The target is a hemerythrin-like metal-binding domain-containing protein from Chromatiaceae.

Target sequence: MASSVAWRNRWLLGIDRLDLEHCELIELFNRVVEADPDPGRTAGTTTPTPINHRVETEQLARLEVLIEALRRHFRAEEEFLSSIGYPNYPEHMSEHALHLAELVDLLRRLKIGQEKDQLQRIDDEDLMFMRNWLVNHIAEEQRVARYYFEQLGVGATGDDRGVRYSALPRSGASAAEPPSDLP

Starting nanobody binder, numbered sequentially along its chain: QVQLQESGGGLVQAGGSLRLSCAASGSDLSNAIFGWYRQAPGKEREFVATINGKGSTEYADSVKGRFTISRDNAKNTVYLQMNSLKPEDTAVYYCAVLVILQPDEEYIKVYWGQGTQVTVSS

All structures and effects on binding described here are computed, not measured by experiment.

## Design 1: CDR1 and CDR3

Does Ile33→Leu + Ala96→Gly weaken predicted binding?

Result: Yes, it is weaker, so the starting binder remains the parent. In CDR1, Leu33 keeps isoleucine's contact with target Asp16 and adds Leu20 and Tyr165. In CDR3, Gly96 gives up alanine's contact with target Leu20, and the binder shifts. Losing that nonpolar packing may matter, but the two mutations cannot be separated.

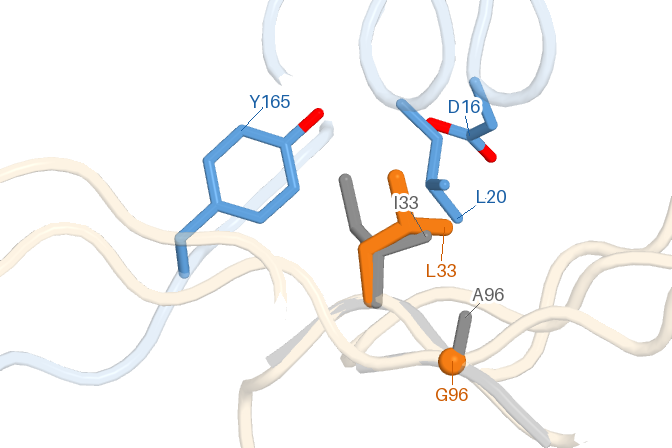
Ile33→Leu + Ala96→Gly near target Asp16, Leu20 and Tyr165, with the old binder overlaid on the new pose, old side chains gray, new ones orange and target residues blue. The close-ups each come from a single predicted structure, whose polar contacts are dashed; some don't hold up in repeat predictions, and the text doesn't count them.

## Design 2: CDR2 and CDR3

What does Lys54→Arg + Val110→Leu do to the modelled strength of the complex?

Result: It strengthens it, and this design becomes the parent. Arg54 in CDR2 rests against target Gly162, where lysine had no steady contact. Leu110 in CDR3 loses target Cys23 but keeps Leu20, Glu24 and a backbone hydrogen bond to Glu27. Either mutation could be responsible.

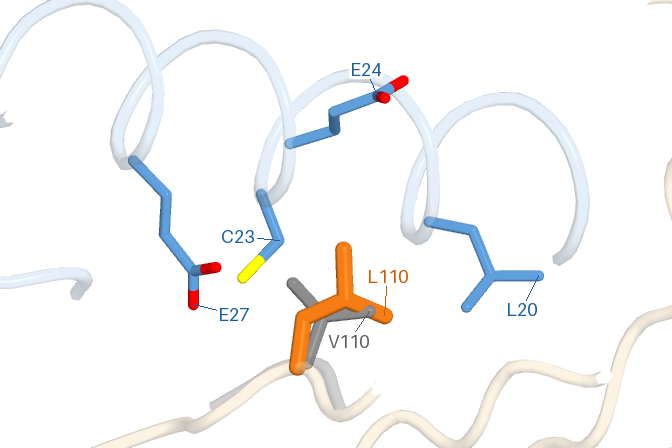
Val110→Leu beside target Leu20, Cys23, Glu24 and Glu27, with the old binder overlaid.

## Design 3: position 110

How does predicted binding shift, if at all, with Leu110→Tyr?

Result: It falls sharply, and Leu110 stays. Tyrosine adds contact with target Cys23 but loses the backbone hydrogen bond to Glu27. The binder moves, breaking its hydrogen bonds to target Tyr165 and Ser166. The ring is probably too bulky to sit well against this helix.

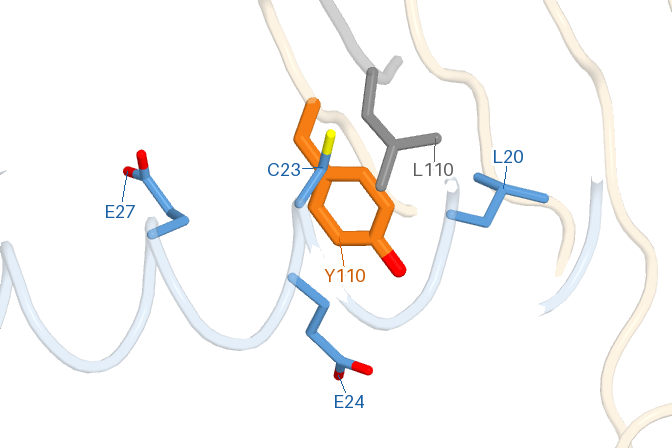
Leu110→Tyr beside target Leu20, Cys23, Glu24 and Glu27.

## Design 4: position 105

Is Glu105→Ser expected to weaken binding?

Result: No, it is about the same, and the parent stands. This CDR3 residue trades a salt bridge with target Arg170 for a backbone hydrogen bond to target Asn9, apparently an even exchange.

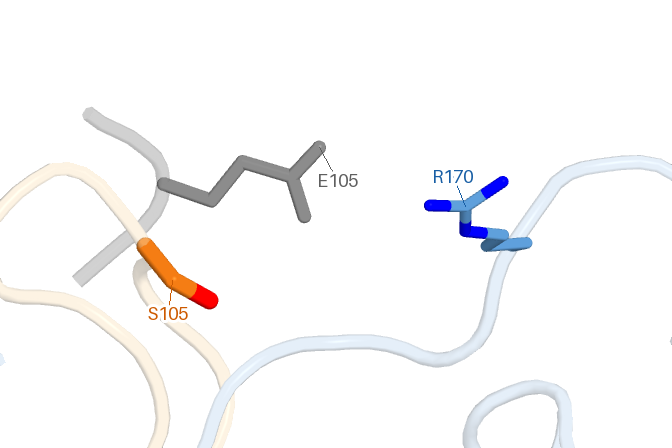
Glu105→Ser with target Arg170.

## Design 5: two CDR3 positions

What does Gln102→Ser + Leu110→Phe do to the modelled complex?

Result: It weakens it greatly, and neither mutation is kept. Residue 102 only grazes the target before and after. Phe110 touches more of the target helix but, like tyrosine, loses the backbone hydrogen bond to Glu27. That parallel implicates the ring, though Ser102 may contribute.

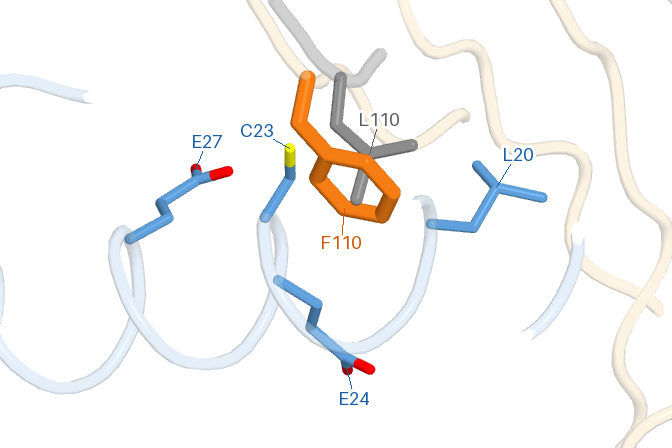
Leu110→Phe beside target Leu20, Cys23, Glu24 and Glu27.

## Design 6: position 100

Which way does predicted binding move with Ile100→Pro?

Result: Downward, so Ile100 stays. This CDR3 isoleucine packs against target Leu12, Val163 and Tyr165 and forms a backbone-to-backbone hydrogen bond with Ser166. Proline holds none of these contacts, and the pose changes. Its short ring and missing backbone NH plausibly explain the loss.

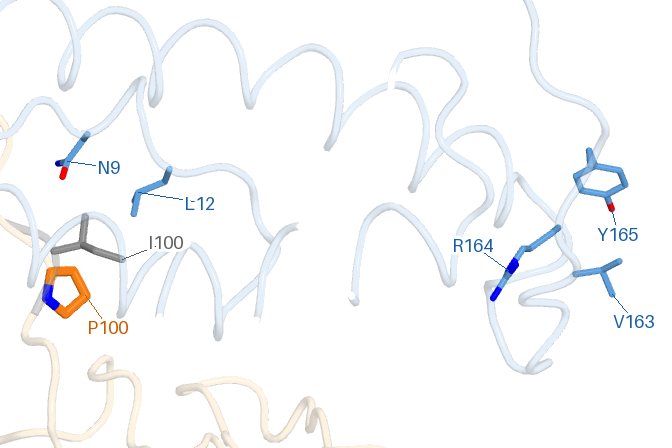
Ile100→Pro near target Asn9, Leu12, Val163, Arg164 and Tyr165.

## Design 7: position 101

Does Leu101→Tyr make this a weaker binder in the model?

Result: No, a stronger one, and it becomes the parent. This CDR3 leucine only brushes target Asn9, Tyr165 and Ser166, whereas tyrosine lies along Ser166, Ala167, Leu168 and Pro169. Its broad ring likely gives this target loop more surface to settle against.

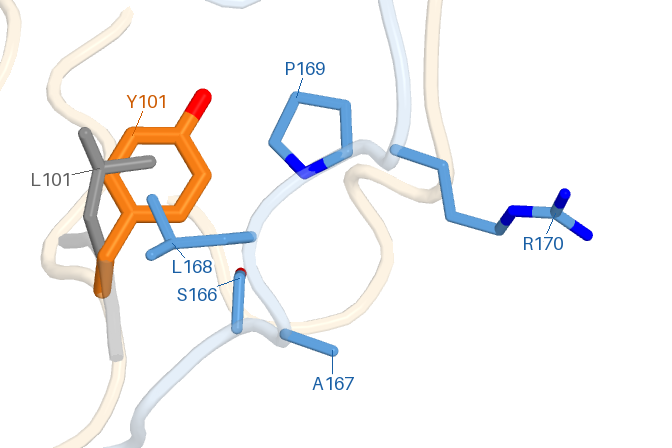
Leu101→Tyr beside the target loop from Ser166 to Arg170.

## Design 8: position 54

What does reverting Arg54→Lys do to predicted affinity?

Result: Nothing notable, and Arg54 stays. Lysine keeps the contacts with target Gly162 and Arg164. It loses a salt bridge to target Asp160 but also relieves a close approach to the positive charge of Arg164, and these effects may cancel.

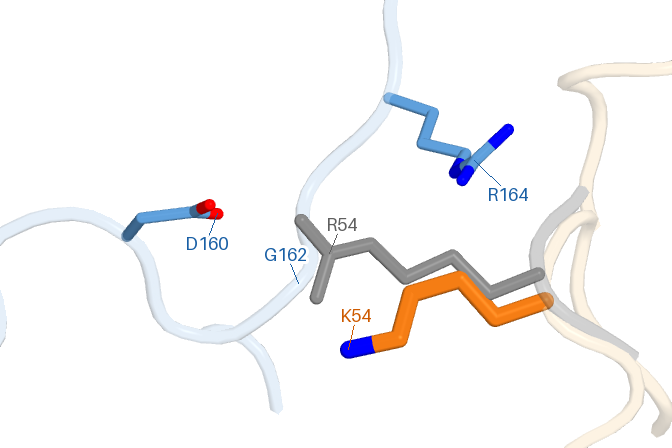
Arg54→Lys near target Asp160, Gly162 and Arg164.

## Design 9: position 33

How does modelled binding respond to Ile33→His?

Result: It drops steeply, and Ile33 is retained. Histidine hydrogen-bonds to target Asp16 where isoleucine packed against it. Although a polar partner looks natural for aspartate, the fit of the branched side chain seems to matter more.

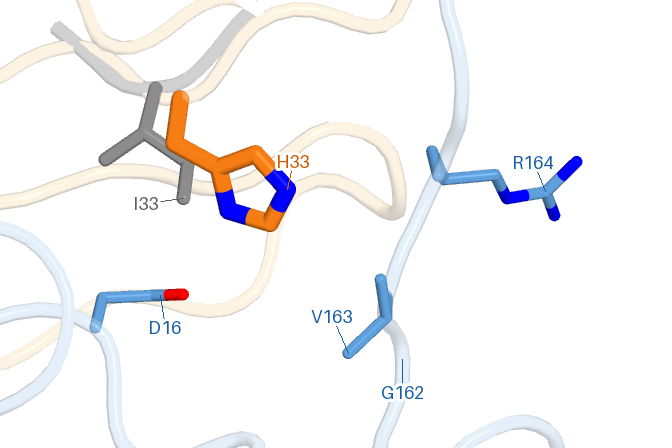
Ile33→His near target Asp16, Gly162, Val163 and Arg164.

## Design 10: position 103

Does Pro103→Ile weaken predicted binding?

Result: Yes, greatly, so Pro103 stays. Proline packs against target Tyr165, and its backbone hydrogen-bonds to Asn9. Isoleucine makes no lasting contact, the binder shifts, and its Asn31 loses hydrogen bonds to target Arg164 and Tyr165. Proline's rigidity probably helps hold CDR3 in shape.

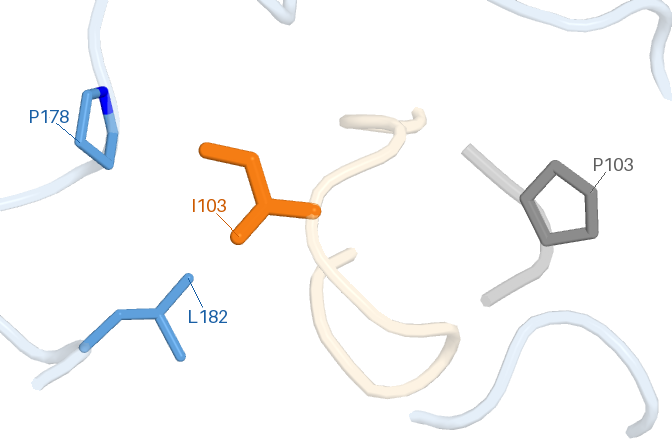
Pro103→Ile near target Pro178 and Leu182, with the old binder overlaid.

## Design 11: position 105 again

What does Glu105→Ser do to the modelled complex now that the parent carries Tyr101?

Result: Nothing notable, and Glu105 stays. Here both glutamate and serine lean on target Leu168, a contact that needs no charge.

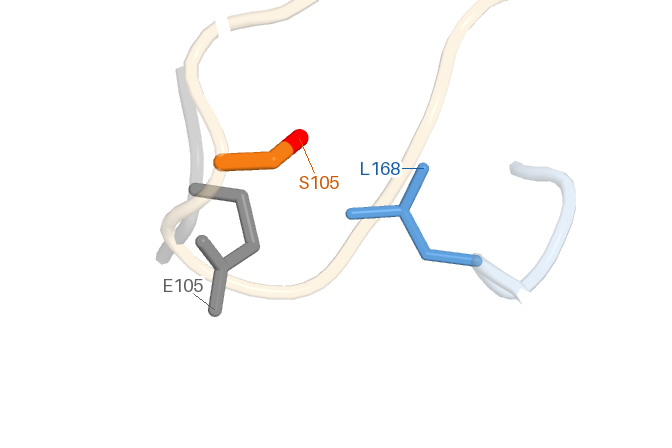
Glu105→Ser beside target Leu168.

## Design 12: positions 52 and 101

How does predicted binding shift with Asn52→Arg + Tyr101→Trp?

Result: It hardly shifts, and the parent stands. In CDR2, Arg52 replaces asparagine's hydrogen bond to target Asp16 with a salt bridge and hydrogen-bonds to the backbone of target Gly14, Arg161 and Gly162. Trp101 keeps target Ser166 and reaches Leu182, but leaves Ala167, Leu168 and Pro169. A gain at one position could be masking a loss at the other.

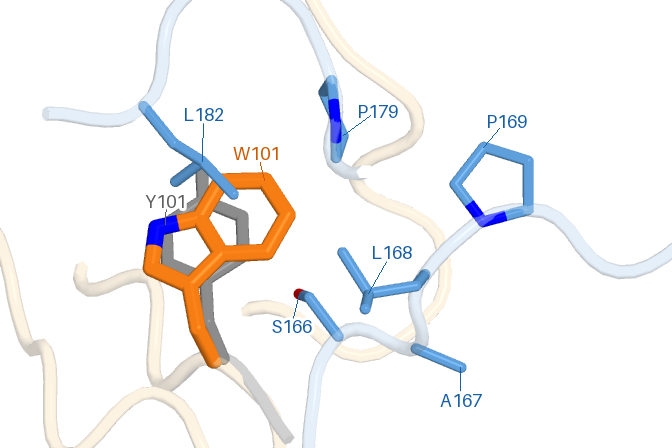
Tyr101→Trp near target Ser166 through Pro169, Pro179 and Leu182.

## Design 13: position 31

Is Asn31→Asp expected to weaken binding?

Result: No, it is essentially unchanged, and Asn31 stays. This CDR1 asparagine packs against and hydrogen-bonds to target Arg164 and Tyr165, the latter through the target's backbone. Aspartate lets go of Tyr165 but forms a salt bridge with Arg164, which may compensate.

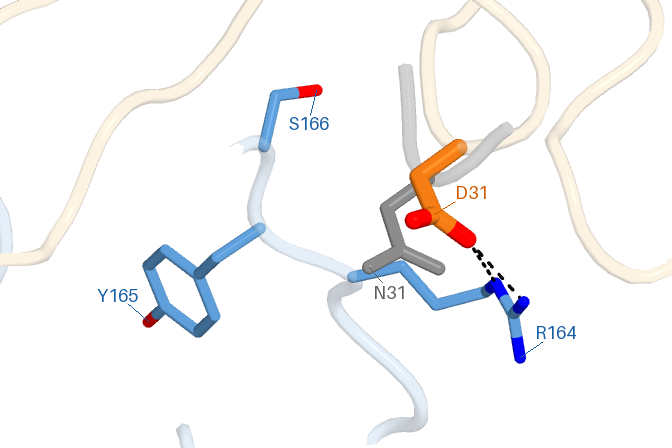
Asn31→Asp near target Arg164, Tyr165 and Ser166.

## Design 14: positions 33 and 54

What does Ile33→His + Arg54→Tyr do to predicted affinity?

Result: It lowers it, and neither mutation is kept. His33 again swaps packing for a hydrogen bond to target Asp16. Tyr54 loses the salt bridge to target Asp160 but still touches Gly162 and Arg164, and hydrogen-bonds to the Gly162 backbone. The drop is smaller than with His33 alone, so tyrosine may soften it.

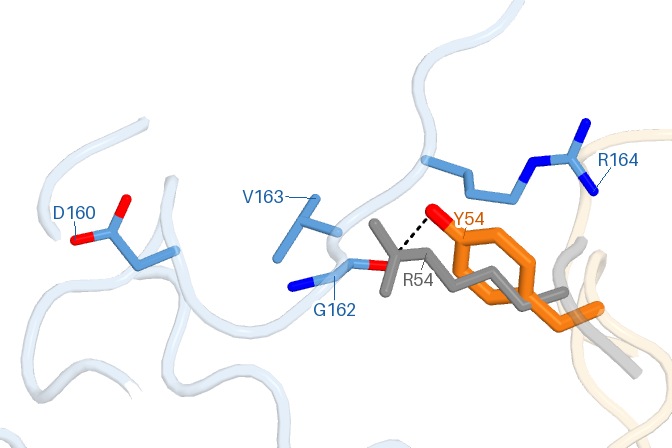
Arg54→Tyr near target Asp160, Gly162, Val163 and Arg164.

## Design 15: position 53

Which way does modelled binding move with Gly53→Lys?

Result: Far downward, so Gly53 stays. This CDR2 glycine just skims target Arg164. Lysine finds no stable partner, the binder moves, and its Asn31 loses hold of Arg164. A long, positive side chain may be unwelcome so near an arginine, or the loop may need glycine's flexibility.

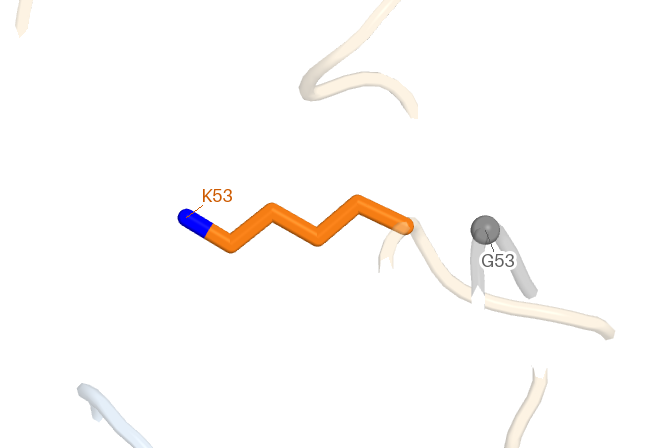
Gly53→Lys, with no target residue close enough to be drawn.

## What this target wants

The best binder is Design 7, which carries Lys54→Arg + Leu101→Tyr + Val110→Leu and is predicted to bind far better than the starting nanobody.

Final sequence: QVQLQESGGGLVQAGGSLRLSCAASGSDLSNAIFGWYRQAPGKEREFVATINGRGSTEYADSVKGRFTISRDNAKNTVYLQMNSLKPEDTAVYYCAVLVIYQPDEEYIKLYWGQGTQVTVSS

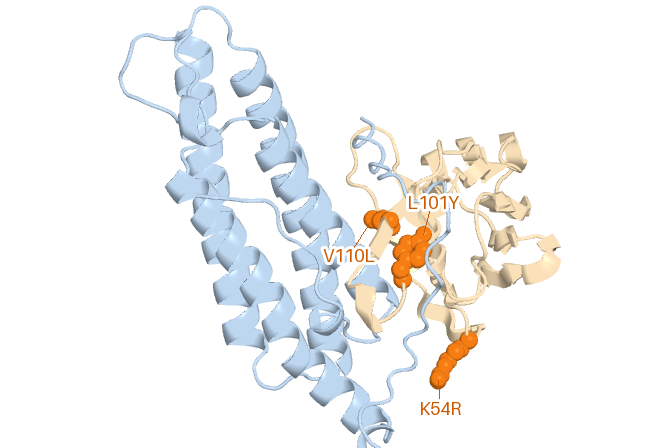
The whole final complex, with the target pale blue, the binder pale orange and side chains that differ from the start as orange spheres.

Against the target helix bearing Leu20, Cys23, Glu24 and Glu27, the predictions favor an aliphatic residue such as leucine at binder position 110, with its backbone hydrogen bond intact. Binder Tyr37, Leu98 and Ile108 also pack on this helix, while Glu44 and Arg45 form salt bridges with target Arg75 and Glu24, though none of these binder residues is varied here.

Along the target loop from Arg164 to Pro169, the predictions favor nonpolar Ile100, aromatic Tyr101 and rigid Pro103 in the binder. They also favor Ile33 against target Asp16 and a side-chain-free Gly53. There is latitude for asparagine or aspartate at binder position 31, arginine or lysine at 54, and glutamate or serine at 105.

The modelled results argue against aromatic rings at 110, proline at 100, isoleucine at 103, histidine at 33 and lysine at 53, most of which cost hydrogen bonds involving the backbone.